# Fitting a minibinder to a DUF3168 domain

How does a small protein hold on to a surface that is oily in one place and charged in the next? This site on a DUF3168 domain-containing protein combines strands bearing hydrophobic side chains with loops bearing glutamates and exposed backbone. A partner has to cover the former without stranding polar groups away from water.

The target sequence: MKYMMIEVYEAIKNDTTIASLVDSDRIKFFEAPETLDTSKPFIIIDSTLGPSTSAYFAANKEMSKQFSYQINVESTNYLTTKKIAKAVQDVMRKMEFGQLTGGLDTYFAETKRYVDARRYRKNTKIHDTDY

The starting binder, 87 residues long: GPRRRPVIVTRTREIYVVFRGPSGPKYILLDSDIGRVTKVSAENLTGDAEVVVKARPNFLFVRLRRPSDKPTRVRITVEFELVVEED

A model of the two together, with the target as the first chain:
């Protein structure tokens, strides 16, 4: 049994460019814990922030298994955020995820951080028992 | 023959978000089929912590005013306008 979210985590964690910029214990699932030191770069991998139409996901699963992730890269430095986000994009492309439109690339004053958030989607065949 | 004219309609969409523990804000990317957001509201479904939601054209910023040790489920209601063809 394979879990796609864990495979995504491992691929991101093991990328040499990402590892040089983000400590592996700063790659988190779903949300940034309040205890996380947000003055250093971090990555959030989240399957619960996909398309807002959950009913469409249920219907689409009858034809194939669909995996969608929003991946946030945050840091206090613009160029660092962009370097990490590009490396994440490259990892996801190698895993055959397509990048969806409508991402986020902004400075957010409430947090005093740069945020790069992108969504990625991959389909597998409905009979793929590995997932 | 029949001609289709664009009209502006108002739609509502519900988005569910979970805070699993005490955490920072979430950034919810809005699908391209959500048009111009005109109103947002949020309801804490599992407790009474205040939910702060801020809308931008392509995303929502969402957080609890005070982080909670308990899982918190939030329903965000998004009202928006979009252009459709009238038949």

Nothing here is measured in a lab: a model predicts every structure and judges every outcome.

At the start, the binder's loop from Arg20 to Gly24 runs along target residues Phe30 to Glu34. Its second strand sets Tyr27 and Leu29 against a patch that includes target Leu104, Phe108, Val115 and Ala117, with binder Phe59 and Phe61 alongside. Each step alters the incumbent, the best design so far, and is compared with it.

## 1. What does S23P do to the loop?

It scores level with the starting design, which stays. Binder Ser23 rests on target Glu31, whereas proline leans on target Glu34. Three backbone hydrogen bonds from neighbouring loop residues disappear, while binder Pro22 gains packing on target Glu31 and Pro33. The gains and losses may roughly cancel.

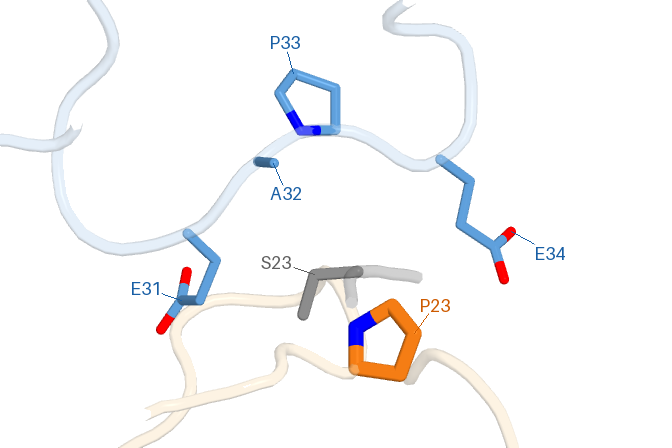
S23P beside target Glu31 to Glu34, with the old side chain gray, the new one orange and the target blue. These views use one predicted model apiece and draw its polar contacts as dashes; some don't hold up in repeat predictions, and the text doesn't count them.

## 2. How does E14P + R20A + L30A + F59Y fare?

It scores far below the incumbent, and the model cannot place it reliably. Alanine removes the binder Arg20 side chain that lay on target Phe30 and Glu31. Tyrosine adds a hydroxyl near target Leu104 and Phe108, and proline may disturb the binder's first strand. Any of these could be responsible.

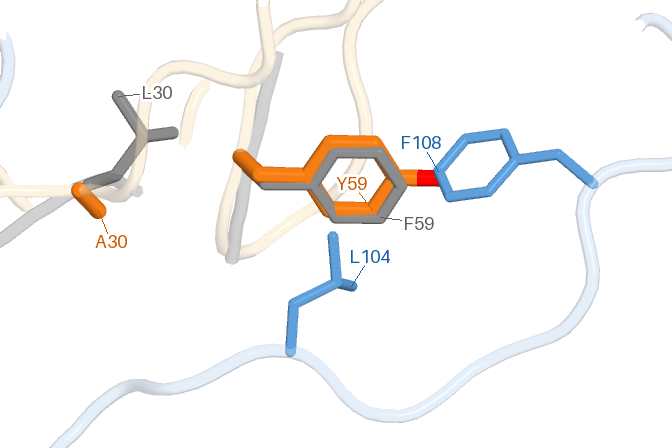
F59Y and L30A, with target Leu104 and Phe108.

## 3. What happens with G24Q?

The design is more likely to bind, by the model, and becomes the incumbent. Binder Gly24 offered only a backbone hydrogen bond to target Ala32. Glutamine keeps it, packs against target Ala32, Glu34 and Thr38, and adds a hydrogen bond to the Glu34 backbone. A long, neutral, polar side chain seems to suit this rim, filling space while pairing with exposed polar groups.

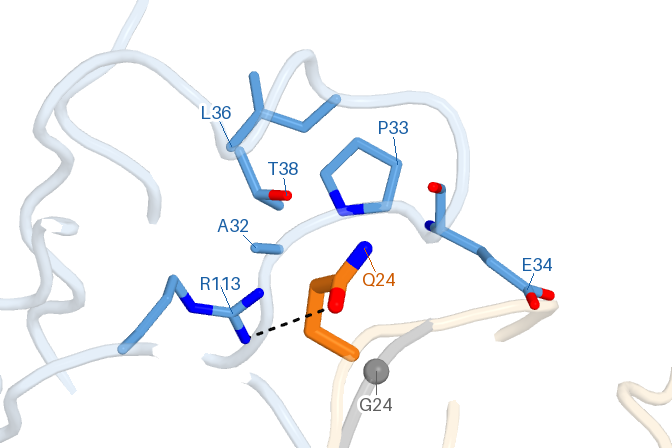
G24Q among target Ala32, Glu34, Thr38 and Arg113.

## 4. And S23H, next door?

This scores far below the incumbent. Binder residue 23 still touches target Glu31. Elsewhere, binder Phe61 loses target Thr111, and binder Leu29 gains a backbone hydrogen bond to target Gln70. These small differences do not explain so large a drop.

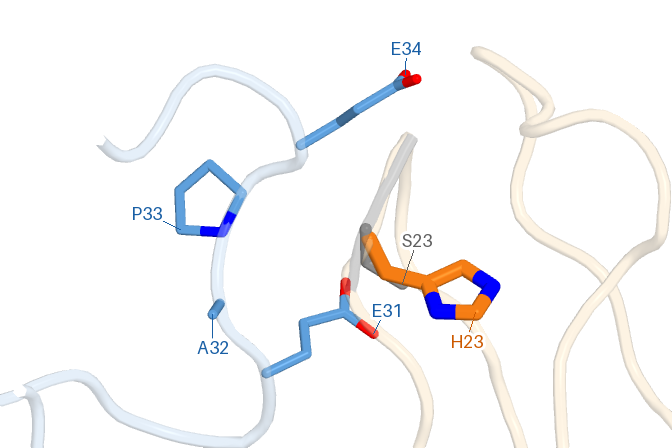
S23H beside target Glu31 to Glu34.

## 5. Where does V18L + S23D + D31E + N58L lead?

By the model it is far less likely to bind, and no dependable pose emerges. Aspartate at binder position 23 may repel target Glu31. Leucine also lacks the amide with which binder Asn58 bonded to the backbone of target Gly103, and the binder's Asp31, paired with target Arg119, is lengthened. The effects cannot be separated.

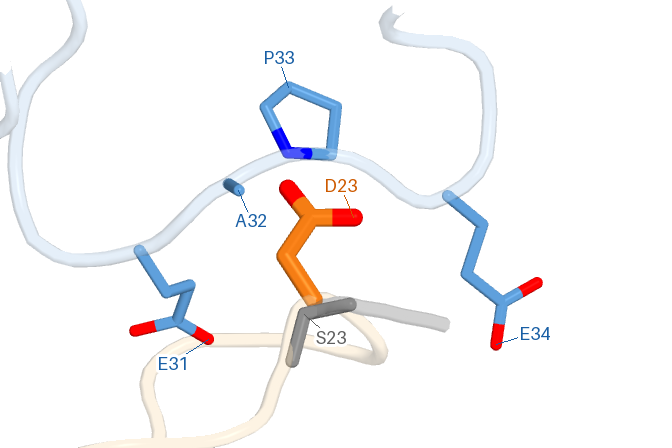
S23D near target Glu31 and Glu34.

## 6. Does P6E make a difference?

It scores about the same and is not kept. Position 6, in the binder's first strand, makes no lasting contact with the target as either proline or glutamate, which probably explains the indifference.

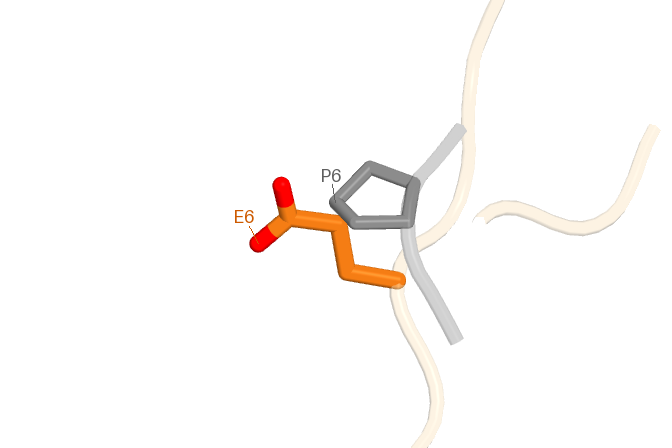
P6E, with no target residue close enough to draw.

## 7. What about P6E + Y27K + L82K + D87N?

It scores far below the incumbent, with no trustworthy pose. P6E alone was neutral, and binder positions 82 and 87 lie away from the interface. Y27K is the natural suspect, since it puts a charge where a ring covered target Leu104, Phe108 and Val115. Still, L82K could upset the binder's own fold.

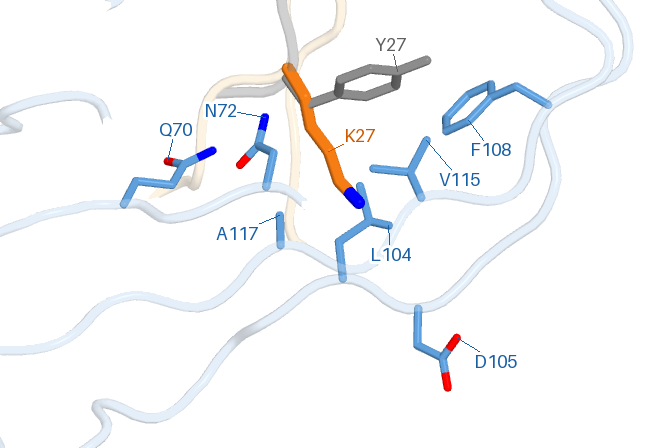
Y27K laid onto the earlier pose, near target Gln70, Leu104, Phe108 and Val115.

## 8. How does R20L + Y27N + F61I compare?

It is far less likely to bind, by the model. The binder shifts, and all three positions give something up. Leu20 only grazes target Glu31, Asn27 no longer reaches target Val115, and Ile61 keeps target Phe108 but loses Thr111. The binder loop also sheds backbone bonds to target Glu31 and Glu34, so the damage appears widespread.

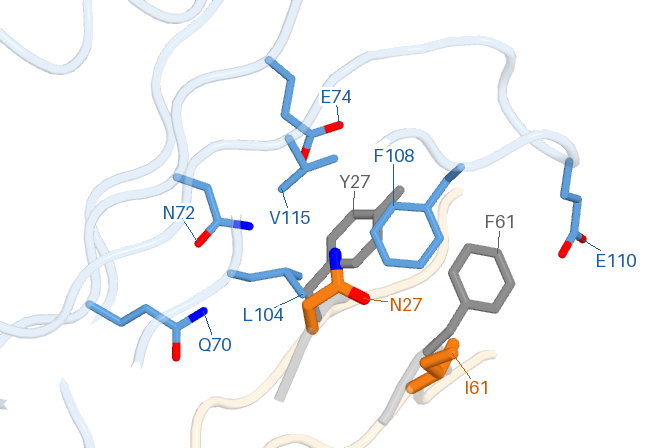
Y27N and F61I, with target Gln70, Leu104, Phe108 and Val115.

## 9. What follows from P25M?

The design scores below the incumbent. Binder Pro25 hardly touches the target, and methionine only brushes target Ala32, Phe42, Glu74 and Arg113. Meanwhile binder Gln24 loses its packing on target Ala32 and Thr38. Proline's value may lie in holding the loop in shape for its neighbours.

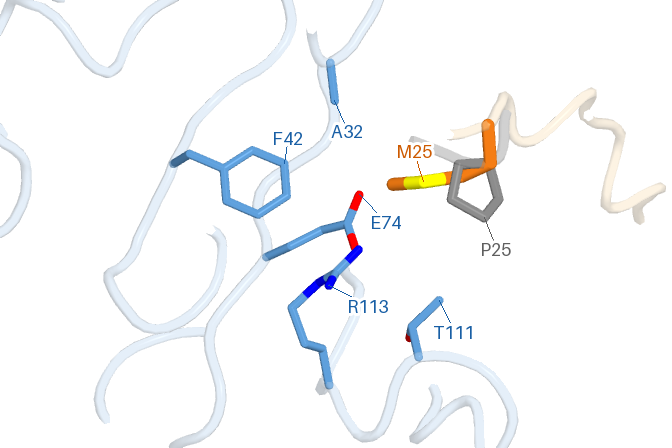
P25M near target Ala32, Phe42, Glu74 and Arg113.

## 10. What does V18L + Y27P + D33E + V83E bring?

It scores on a par with the incumbent, which remains. Binder Pro27 loses target Leu104 but still packs on Phe108 and Val115 and keeps the backbone bond to target Gln70. The other changed positions have little or no target contact. Binder Leu29 gains a backbone bond to Gln70, perhaps offsetting contacts lost by binder Gln24 and Lys26. An aromatic ring at 27 is therefore dispensable, at least in this combination.

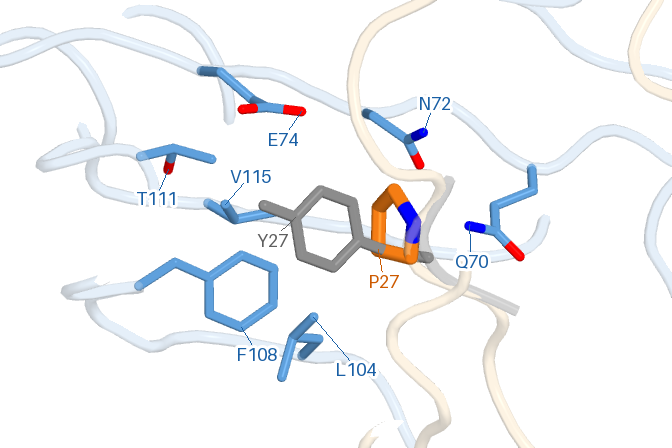
Y27P facing target Gln70, Leu104, Phe108 and Val115.

## 11. What comes of V18A + F19E + P22M + I28L?

It scores far below the incumbent. The pose moves, and binder residue 22, formerly bonded to the backbone of target Glu34, now just skims target Glu110. Binder Arg20 and Gly21 let go of target Glu31. New bonds from binder Arg13 to target Asp46 and Ser47 apparently cannot replace the loop's grip, though no single change can be blamed.

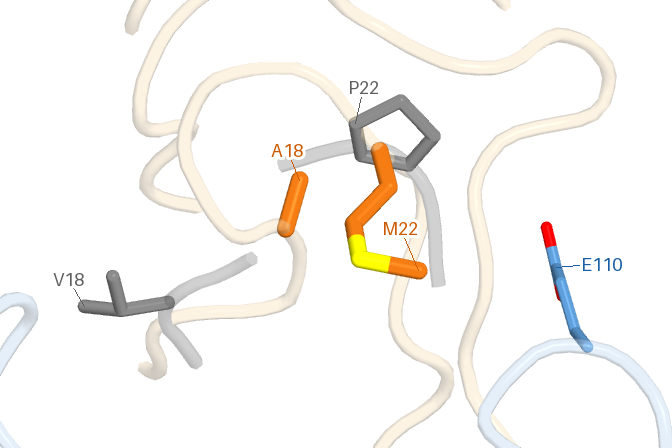
P22M and V18A near target Glu110, with the old binder laid onto the new pose.

## 12. How does the model judge S23Y + P25N + Y27I?

It finds the design far less likely to bind and cannot settle on a pose. The changes put a bulky ring beside target Glu31, remove the binder's rigid Pro25, and replace the ring lying on target Phe108. Since histidine at 23 and methionine at 25 each hurt alone, the loop changes are plausible causes.

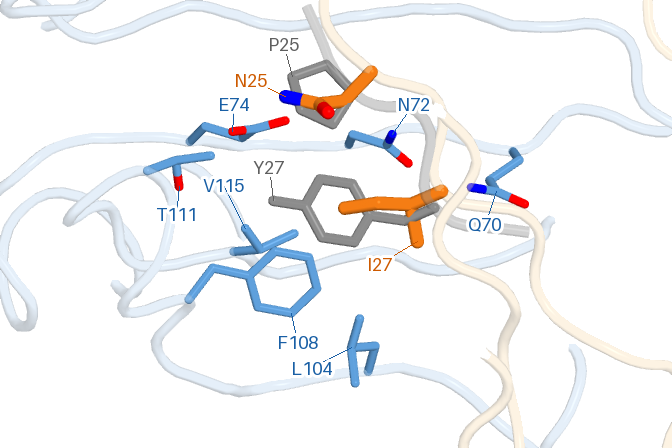
Y27I and P25N, with target Leu104, Phe108, Thr111 and Val115.

## 13. What is the effect of L29I + S32P + K54R + S68T?

It scores above the incumbent and takes its place. Binder Ile29 keeps leucine's contacts, including target Leu104, Ala117 and Arg119. Binder Arg54 preserves the salt bridge to target Glu110, and Thr68 stays clear of the interface. The visible gain is binder Pro32, which packs on target Thr101 and Gly102 where serine scarcely made contact. Isoleucine's liking for strands could also help, but neither change is tested alone.

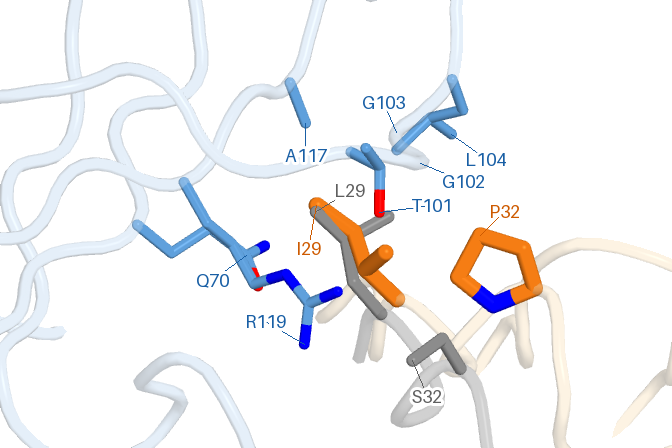
L29I and S32P, with target Thr101, Gly102, Leu104, Ala117 and Arg119.

## 14. Where does P6E + F61R + R66N land?

It is more likely to bind, by the model, and all three changes enter the incumbent. Binder Phe61 lay against target Phe108 and Glu110. Arginine still packs on the ring and adds a salt bridge to the glutamate, so its long, charged side chain suits both neighbours. Binder positions 6 and 66 make no lasting target contact, making F61R the likeliest contributor, though it is not isolated.

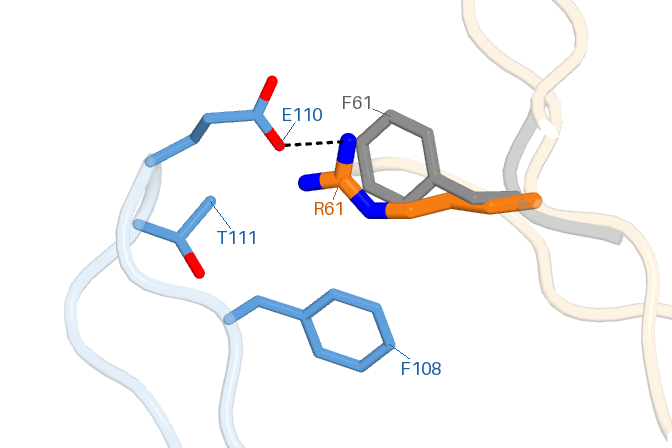
F61R beside target Phe108, Glu110 and Thr111.

## 15. What happens under S23R + P25S + Y27M + I29S?

The design scores far below the incumbent and has no reliable pose. Serine is too small and polar to replace binder Ile29 across target Gly103, Leu104 and Ala117. That is one likely cost, but the loop and the neighbouring Tyr27 of the binder change too.

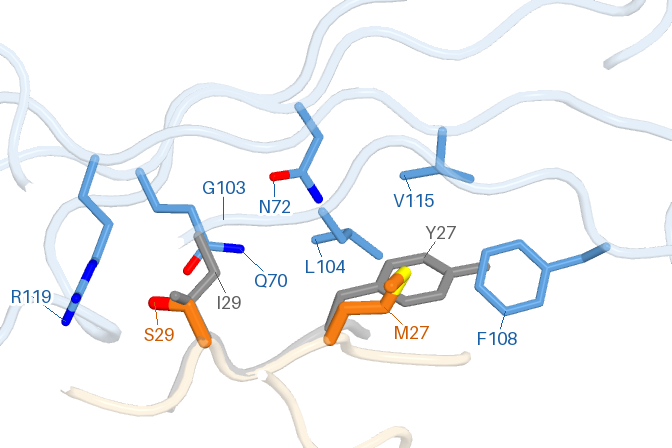
I29S and Y27M laid onto the earlier pose, with target Gln70, Leu104, Phe108 and Arg119.

## 16. How does F19N + Q24N + D31P + F59L turn out?

By the model it is far less likely to bind. The shorter binder Asn24 bonds to the backbone of target Ala32 and Pro33 but loses glutamine's contacts with target Thr38 and Arg113. Binder Leu59 loses target Phe108, and binder Lys26 swaps its salt bridge from target Glu31 to Asp46. New packing of binder Pro31 on target Ser52 does not appear to compensate.

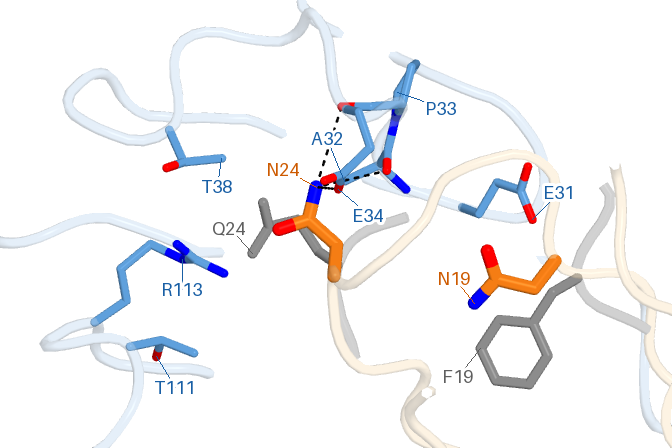
Q24N and F19N, with target Glu31, Ala32, Thr38 and Arg113.

## 17. What does F59L do by itself?

It scores below the incumbent, though less steeply than the previous combination. Binder Leu59 still touches target Leu104 and Phe108, but binder Ile29 loses target Gly102, Leu104 and Arg118. The larger phenylalanine may help seat the adjoining strand as well as cover the patch.

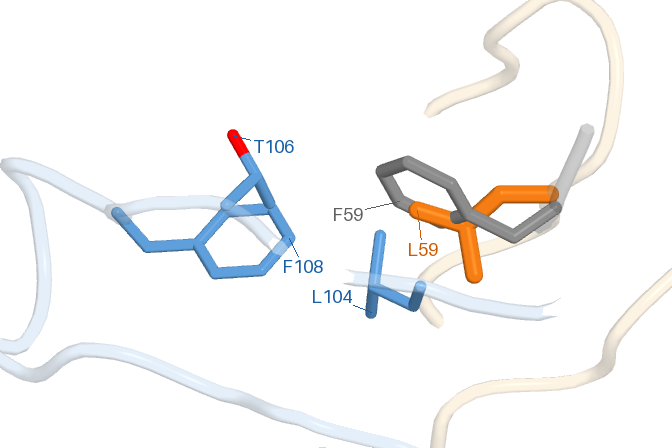
F59L against target Leu104, Thr106 and Phe108.

## 18. What about G21S + S23P + Y27F?

It scores far below the incumbent, and its placement is uncertain. Y27F removes only a hydroxyl from the ring on target Phe108, and S23P was neutral in an earlier design. Binder Gly21, whose backbone bonds to target Glu31, may need a conformation that serine resists, especially with another proline nearby. This remains a guess.

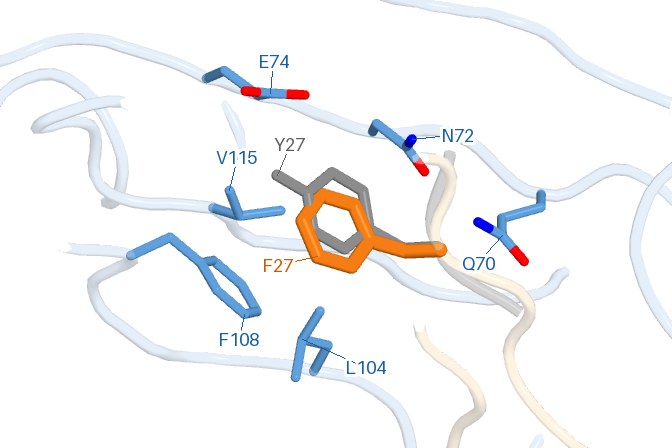
Y27F among target Gln70, Asn72, Leu104, Phe108 and Val115.

## 19. How does F19Y + R20E + I28L + N58Q fare?

It is less likely to bind, by the model. Binder Glu20 keeps the backbone bond to target Glu31 but loses arginine's packing on Phe30 and Glu31, plausibly because like charges repel. Binder Lys26 again leaves Glu31 for target Asp46, and binder Gln58 loses the bond to target Gly103. Binder Leu28 gains packing on target Thr48 and Leu49, seemingly too little to balance these losses.

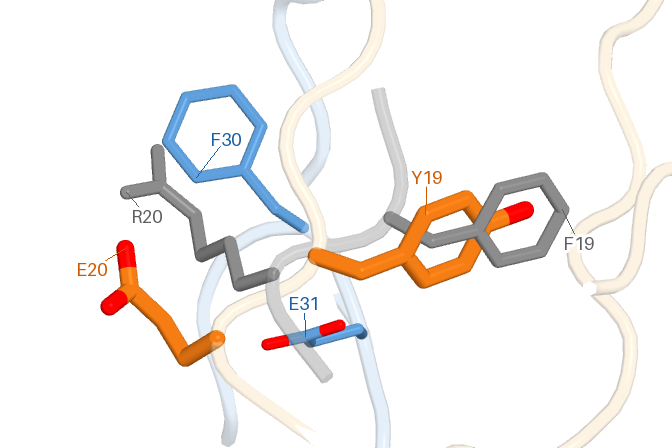
R20E and F19Y beside target Phe30 and Glu31.

## The resulting design

The best design comes from step 14 and carries P6E + G24Q + L29I + S32P + K54R + F61R + R66N + S68T. It scores far above the start, with a confidently predicted interface.

Its sequence: GPRRREVIVTRTREIYVVFRGPSQPKYIILDPDIGRVTKVSAENLTGDAEVVVRARPNFLRVRLRNPTDKPTRVRITVEFELVVEED

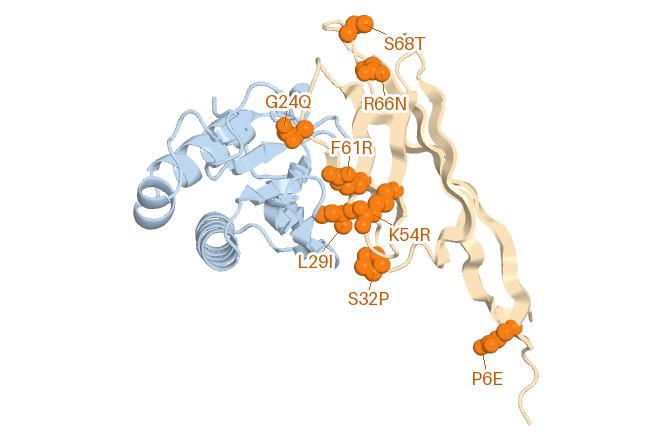
The final complex, with the target pale blue, the binder pale orange and the changed side chains as orange spheres.

## What does this target want from a binder?

The predictions favor a nonpolar centre. Binder Tyr27, Ile29 and Phe59 cover the patch around target Leu104 and Phe108, with Pro32 extending onto target Thr101 and Gly102. Position 59 does better with phenylalanine than leucine. Position 27 tolerates proline in one combination, while its other replacements appear only in designs that fall far behind.

At the edges, they favor matched polar groups: binder Arg20 and Lys26 beside target Glu31, Arg54 and Arg61 against target Glu110, and Asn58 on the backbone of target Gly103. Glutamine at binder position 24, reaching target Thr38 and Arg113, is the only gain shown by a single change.

They also favor preserving the binder loop that follows the target's backbone from Glu31 to Glu34, with Gly21, Pro22, a compact residue at 23 and Pro25. Avoid histidine at 23 and methionine at 25. On weaker evidence from combined changes, avoid acids facing target Glu31 and charged or small polar side chains over the hydrophobic centre.